Researcher: How does a binder grip a surface where acidic and other polar groups lie among hydrophobic patches? It has to cover the patches while replacing the hydrogen bonds that water supplies. Here the target is a DUF4314 domain-containing protein from Oscillospiraceae.

Its sequence: MNRMPSKEQVEYIRERYPAGTRVILHAMGDPQAPPPGTGGTVVYVDDAGQIGVRWDSGSSLALIPGVDSFSRESAQEKNKLRRPQGAER

The starting 94-residue minibinder: EVIIMTKKEAEKIAKKIEKKYGLKLLNLNKREIPPSFFTKGGVLYTLEFNEGIATLRVFDNNIRFYLYLKENIEKDKIEGVIVKSIEELLKLVE

Predicted starting complex, target first:
């Protein structure tokens, strides 16, 4: 039953988190976790659905979807990259 | 049969990886992973090396071994190698 993520679930994760993707950690239940708010760069997604991250803090602890809390920096970048609308008056 | 890997056994595996790939272990982490929609859980050992990362996902009667080397593009990683015992894993990395 729920032994490991399906091939389809892994492909979904790989599509959302290709290598080079920037992520932000919100919570990871481990004493060695980077502080909340730490940024990192995705290095790999394995066939167990673990997201390998090179954290800016120096850690390489993987993200576990459905367990750890994190987001992509690109969602935040979309909001930051919205151009000021003053020119459209 | 259920596999239980101790930190000492994970350290032994890390030493063999050091020798085989010329790496230096910098940190060993053990995580208990609860079940979720994306994973069934288990125990995850993360072996952080100076020029690589290895993970050992222990679940039920399997150990899933991954090794990522931070070197050039020709040496990517070992991914998805499944062994049925710690002894098999030790042979793989000797």
């Amino acid at each position: 039953m729920n032994r490991m993520p399906s091939k389809e679930q892994v492909e979904y994760i790989r599509e959302r988190y290709p290598a080079g993707t920037r992520v932000i950690l919100h919570a990871m239940g481990d004493p060695q976790a980077p502080p909340p708010g730490t940024g990192g760069t995705v290095v790999y997604v394995d066939d167990a659905g673990q997201i390998g991250v090179r954290w800016d803090s120096g850690s390489s602890l993987a993200l576990i979807p459905g367990v750890d809390s994190f987001s992509r920096e690109s969602a935040q970048e979309k909001n930051k990259l919205r151009r000021p609308q003053g020119a459209e008056r | 049969e259920v596999i239980i890997m101790t930190k000492k056994e994970a350290e032994k595996i890390a030493k063999k990886i050091e020798k085989k790939y010329g790496l230096k272990l910098l940190n060993l982490n053990k995580r208990e992973i609860p079940p979720s929609f994306f994973t069934k859980g288990g125990v995850l050992y993360t072996l952080e090396f100076n020029e690589g990362i290895a993970t050992l996902r222990v679940f039920d009667n399997n150990i899933r071994f991954y090794l990522y080397l931070k070197e050039n593009i020709e040496k990517d990683k070992i991914e998805g190698v499944i062994v049925k015992s710690i002894e098999e894993l030790l042979k793989l990395v000797e």

Modeller: All structures and binding outcomes here are predictions, with no measurements behind them. The binder meets the target through four strands and adjoining loops.

Researcher: What does I73A do in the binder?

Modeller: Predicted binding is reduced. Neither side chain at this loop position keeps contact with the target, but binder Glu79 loses its salt bridge to target Arg14, suggesting an indirect effect on loop shape.

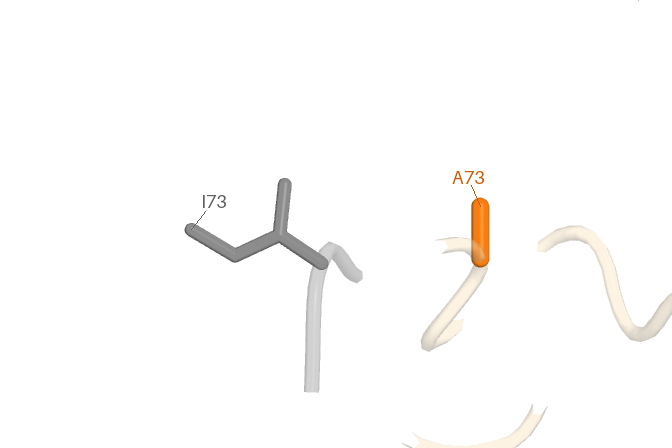
I73A, with the old binder overlaid on the new pose: the old side chain is gray, the new one orange, and target residues, blue in other close-ups, are too distant to appear. Dashes in these pictures mark polar contacts in a single prediction; the description keeps to bonds found in a majority of the models.

Researcher: And N29R/R31H/R57H/F59Y, on the first and third strands?

Modeller: That mutant ranks far lower and cannot be placed reliably. Previously, binder Asn29 hydrogen-bonds to target Asp30 and Gln32, Arg31 pairs with target Asp68, Arg57 bonds to target Gln50, and Phe59 grazes target Arg3. Disturbing those polar pairings may be the cost.

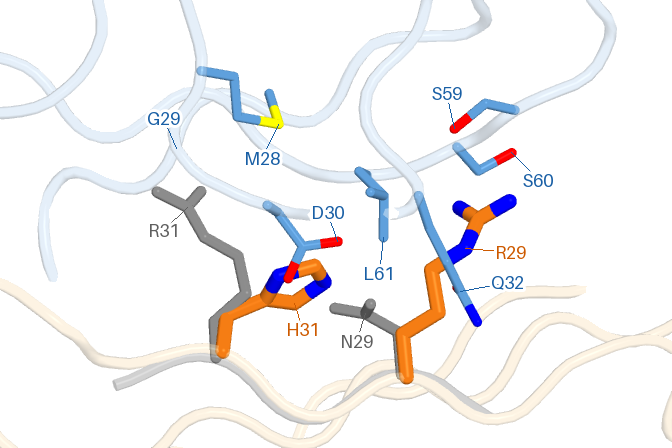
R31H and N29R overlaid on the earlier pose, near target Met28, Asp30, Gln32 and Leu61.

Researcher: What about R31A/S36Y/E48L?

Modeller: Predicted binding is greatly reduced, and the pose is uncertain. Alanine cannot replace Arg31's salt bridge, nor leucine the hydrogen bond from second-strand Glu48 to the backbone of target Ser60. Tyrosine also adds bulk where the binder's loop residue Ser36 meets target Gly66.

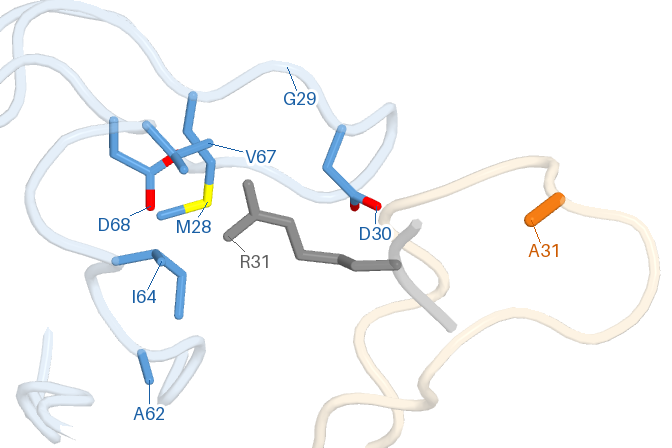
R31A overlaid on the earlier pose, near target Met28, Asp30 and Asp68.

Researcher: How does K12E/I53V/I78P fare?

Modeller: It ranks higher and becomes the running best. Third-strand Val53 rests against target Ser60 as isoleucine does, while helix position 12 and loop position 78 make no lasting contact. Binder Arg57 gains packing against target Gln50, and Glu79 loses target Arg14. These contacts do not clearly explain the gain.

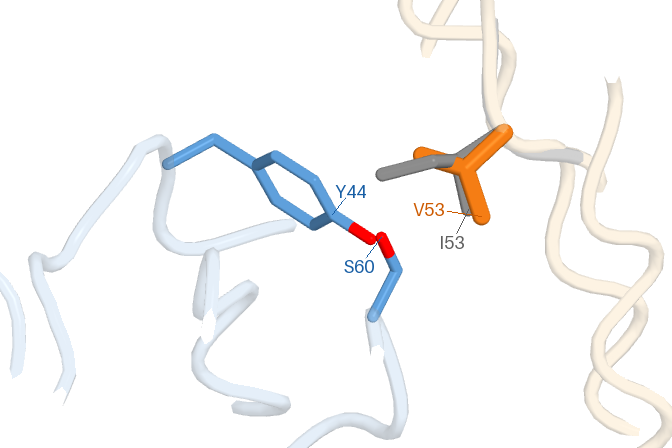
I53V beside target Tyr44 and Ser60.

Researcher: On that background, what does K40L/E48L/D60I do?

Modeller: It is expected to reduce affinity sharply. In the binder's loops, Leu40 adds target Met4 to lysine's contact with target Arg3, and position 60 stays off the interface. Leu48 loses the hydrogen bond to target Ser60, a plausible cause that this mutant does not isolate.

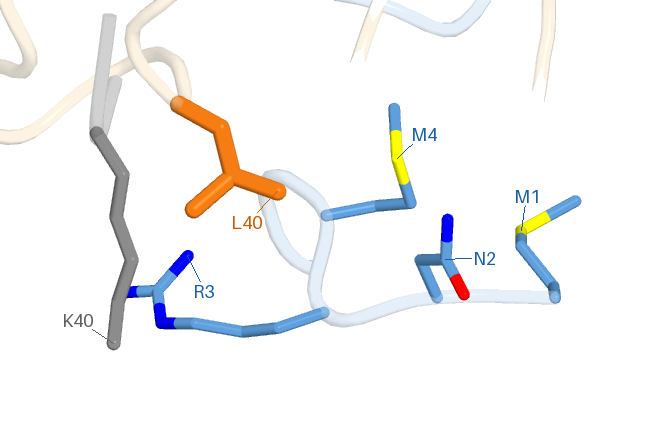
K40L beside target Asn2, Arg3 and Met4.

Researcher: And N29V/S36N/R57Y/F59Y?

Modeller: This ranks far lower. Binder Val29 still touches target Gln32 and Leu61 but cannot make asparagine's hydrogen bonds. Asn36 adds contact with target Val67, while Tyr57 and Tyr59 trade target Gln50 and Ala48, respectively, for Met4. The new packing apparently cannot repay the lost polar bonds.

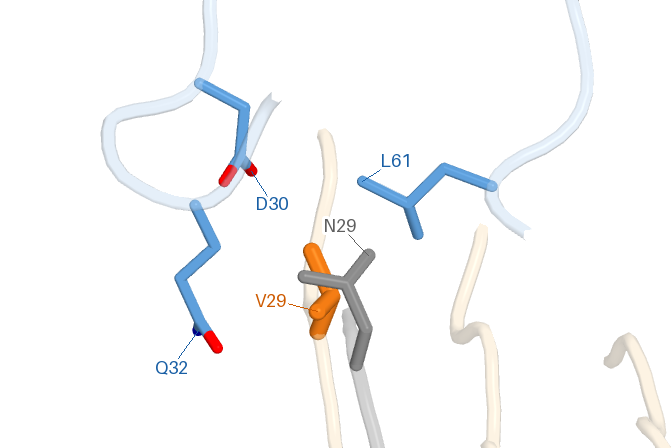
N29V beside target Asp30, Gln32 and Leu61.

Researcher: What happens with L44V/F59K/D60N?

Modeller: Predicted binding is much reduced. The shorter Val44, on the second strand, scarcely reaches target Gln50, Lys59 gives up phenylalanine's contact with target Ala48, and Asn60 has no steady partner. Binder Arg57 also loses its bond to Gln50, so this patch seems to loosen.

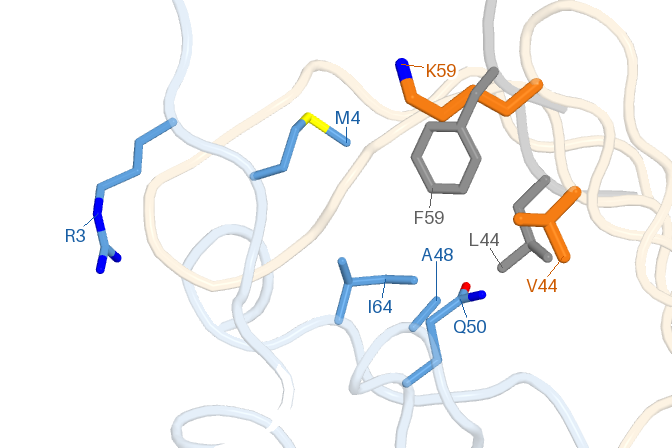
L44V and F59K near target Met4, Ala48 and Gln50.

Researcher: How about N27K/L44V/T55D/R57Y?

Modeller: It ranks far lower, with no dependable pose. In the running best, binder Asn27 bonds to target Gln32, and Leu44 and Arg57 meet target Gln50. Third-strand Thr55 lies near target Asp46, so an aspartate there might add repulsion.

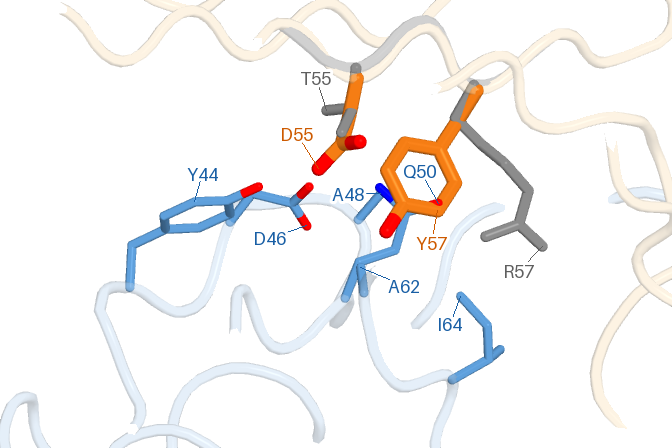
R57Y and T55D overlaid on the earlier pose, near target Tyr44, Asp46 and Gln50.

Researcher: And N29T/F37P/F38L/T55I?

Modeller: Expected affinity falls steeply, and the binder's placement is unclear. Binder Phe37 and Thr55 only skim the target beforehand. Likelier causes are replacing Asn29's amide or the loop's Phe38 ring, which covers target Ile13 and Pro65, though proline could also distort that loop.

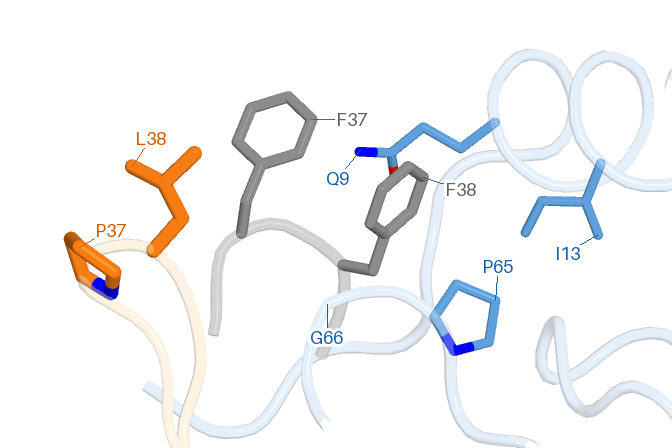
F38L and F37P overlaid on the earlier pose, near target Gln9, Ile13 and Pro65.

Researcher: What does T46V/R57Y/R64I/P78K give?

Modeller: A large reduction in predicted binding. On the fourth strand, Ile64 touches target Met4 but forfeits arginine's salt bridge and hydrogen bond to target Asp47. Tyr57 leaves target Gln50 for Ala48, second-strand Val46 loses target Leu61, and Lys78 finds no partner. Lost polar pairing may again contribute.

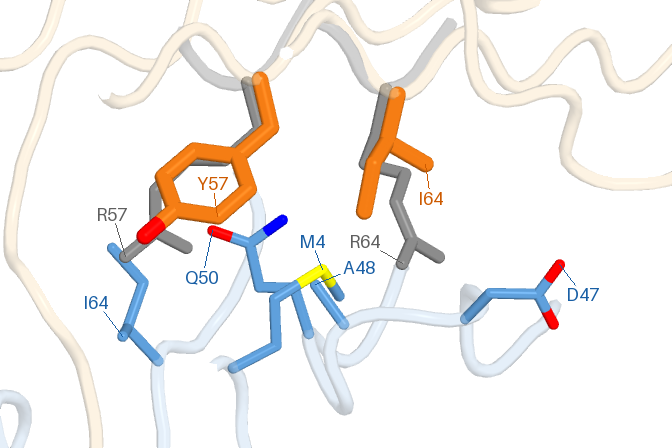
R64I and R57Y near target Met4, Asp47, Ala48 and Gln50.

Researcher: What about E48N alone?

Modeller: The mutant ranks far lower. Binder Glu48 lies against target Ser60 and hydrogen-bonds to its backbone, whereas asparagine only brushes it. Glutamate's reach, and perhaps its charge, appears important, which also fits the E48L mutants.

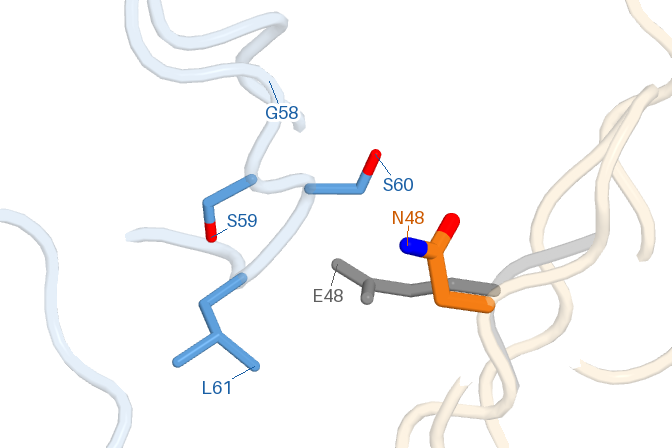
E48N beside target Gly58, Ser59, Ser60 and Leu61.

Researcher: And K40P alone?

Modeller: Predicted binding is improved, making this the running best. Pro40 contacts target Met4 as well as Arg3. Binder Pro35 now meets target Asn2, and binder Thr39 and Tyr66 gain hydrogen bonds to target Arg3 and Asp47, although some packing on target Gln50 and Tyr44 goes. Proline may steady the loop while removing a positive charge near Arg3. Leucine removes that charge too, but its accompanying mutations could mask a benefit.

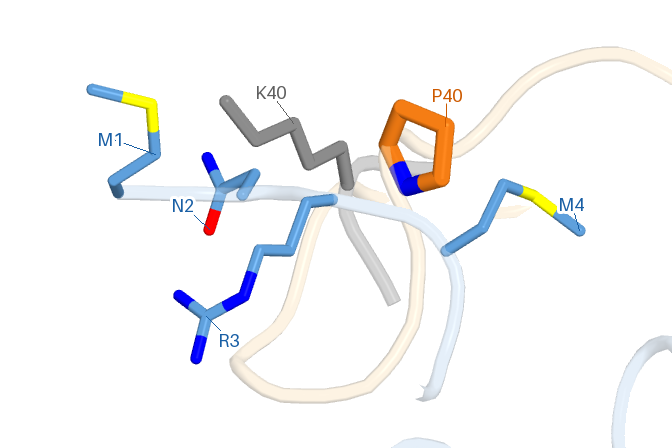
K40P beside target Asn2, Arg3 and Met4.

Researcher: With Pro40 in place, how does R57V/F59I/Y68R/K70E fare?

Modeller: It is expected to reduce affinity greatly. Loop residue Glu70 turns a like-charge pairing with target Arg54 into a salt bridge, and Ile59 keeps target Met4. However, Val57 loses the bond to target Gln50, and fourth-strand Arg68 abandons target Val43 and Tyr44. Those losses seem to outweigh the new bridge.

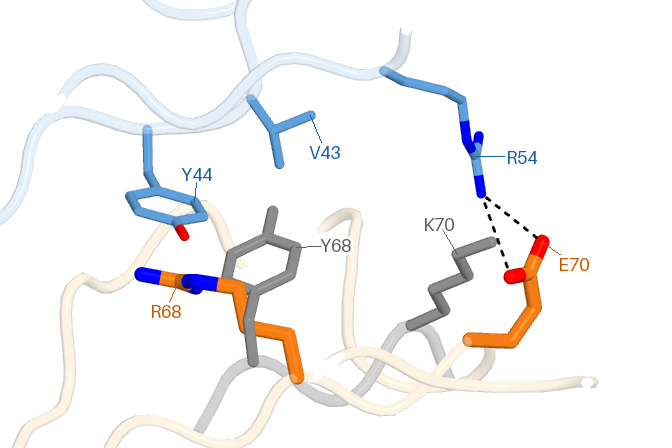
Y68R and K70E near target Val43, Tyr44 and Arg54.

Researcher: What about Y68L?

Modeller: It ranks lower. Leucine retains target Tyr44 but not Val43, and binder Asp76 loses its backbone bond to target Val45. Despite new packing elsewhere, a flat ring probably spans this patch better.

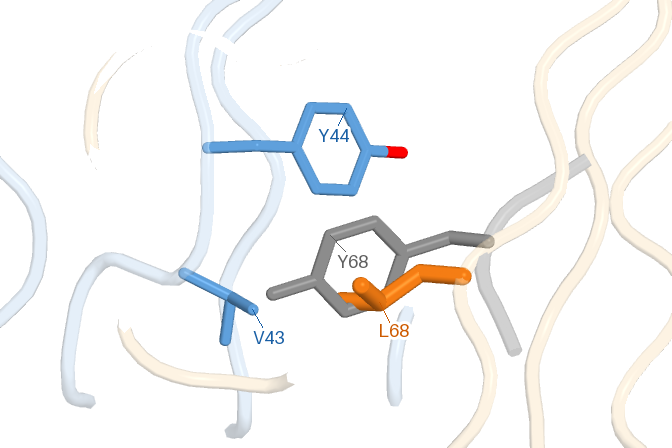
Y68L beside target Val43 and Tyr44.

Researcher: And N29Q/F37N/V53L?

Modeller: Predicted binding is sharply reduced. The longer Gln29 keeps the hydrogen bond to target Asp30 but loses that to Gln32. Position 37 remains peripheral, and Leu53 still meets target Ser60, while binder Glu48 loses its packing there. Extra length may spoil the fit at either site.

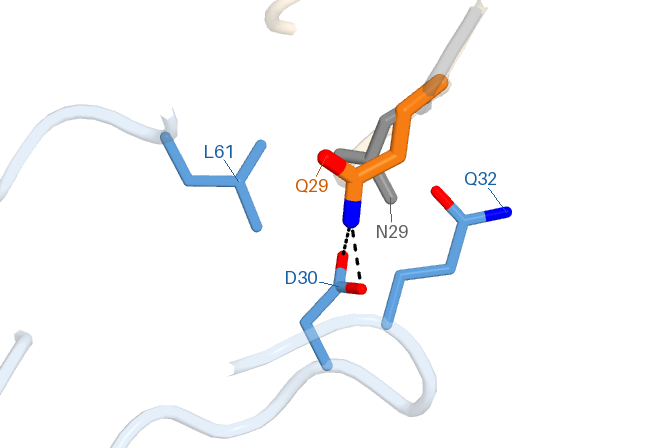
N29Q beside target Asp30, Gln32 and Leu61.

Researcher: How does N27Q/F38W/P78A do?

Modeller: It ranks far lower. Gln27 keeps the bond to target Gln32, and Trp38 adds target Tyr12 and Ile13. But in the running best, binder Pro78 now rests on target Tyr44 and Asp46 and bonds backbone to backbone with Asp47. Alanine loses all of that, and binder Thr39 and Asp76 lose backbone bonds too, suggesting poorly seated loops.

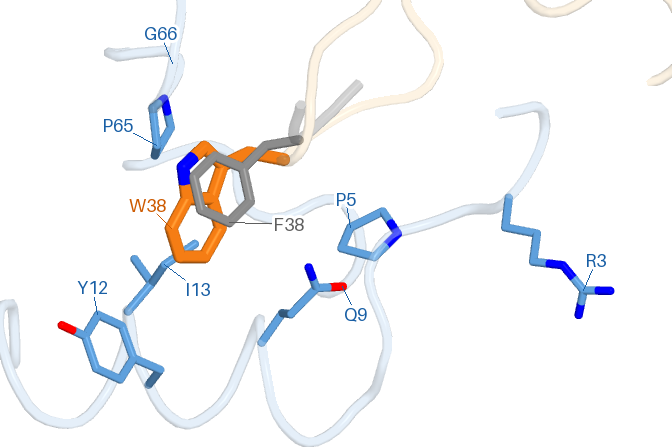
F38W near target Gln9, Tyr12, Ile13 and Pro65.

Researcher: What does Y66A do?

Modeller: Predicted binding is essentially unchanged, and the running best keeps Tyr66. Alanine gives up this fourth-strand residue's packing on target Asp46 and bond to Asp47. Binder Arg64 gains a salt bridge to Asp46, which may compensate.

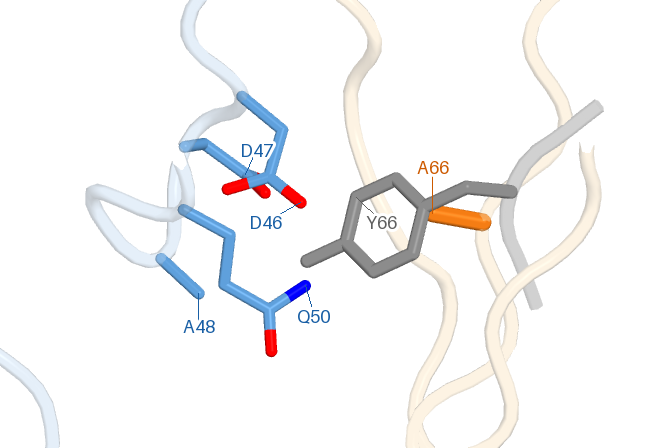
Y66A beside target Asp46, Asp47, Ala48 and Gln50.

Researcher: And E1D/F59Y/Y68H/I86V?

Modeller: It is expected to enhance affinity and becomes the running best. Tyr59 keeps a ring against target Met4, as His68 does against target Val43 and Tyr44. Terminal Asp1 and helical Val86 stay off the interface, and binder Thr39 loses its backbone bond to target Arg3. The contacts leave the gain unexplained.

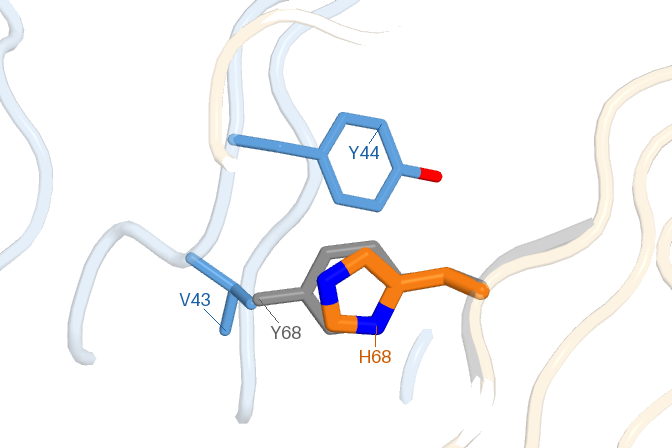
Y68H beside target Val43 and Tyr44.

Researcher: Which design is best overall?

Modeller: The one carrying E1D/K12E/K40P/I53V/F59Y/Y68H/I78P/I86V, which ranks far above the start and has a confidently predicted interface.

Its sequence: DVIIMTKKEAEEIAKKIEKKYGLKLLNLNKREIPPSFFTPGGVLYTLEFNEGVATLRVYDNNIRFYLHLKENIEKDKPEGVIVKSVEELLKLVE

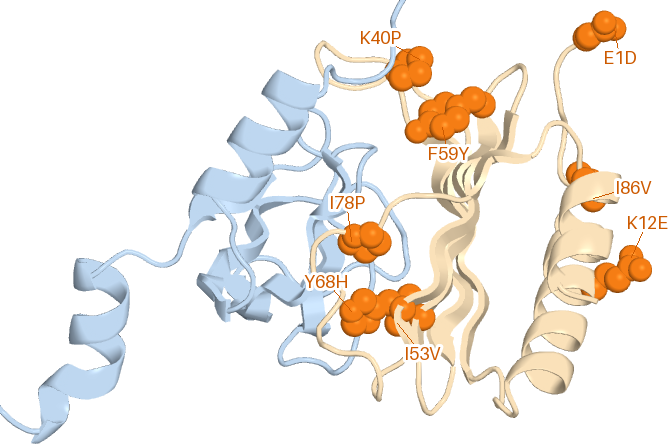
The final complex, with the target pale blue, the binder pale orange and side chains that differ from the start as orange spheres.

Researcher: So what does this target want from a binder?

Modeller: The predictions most directly favor glutamate at 48 to reach the backbone of target Ser60, proline at 40 against the target's amino terminus, and a ring at 68 across target Val43 and Tyr44.

With less certainty, the combined mutants favor keeping binder Asn29 for target Asp30 and Gln32, and arginines at 31, 57 and 64 for target Asp68, Gln50 and Asp47. They also support Phe38, Pro78 and a ring at 59 in the binder, whereas its Tyr66 appears dispensable. The predictions argue against swapping well-matched polar side chains for hydrophobic ones, changing their reach, or adding contacts at the expense of the existing network.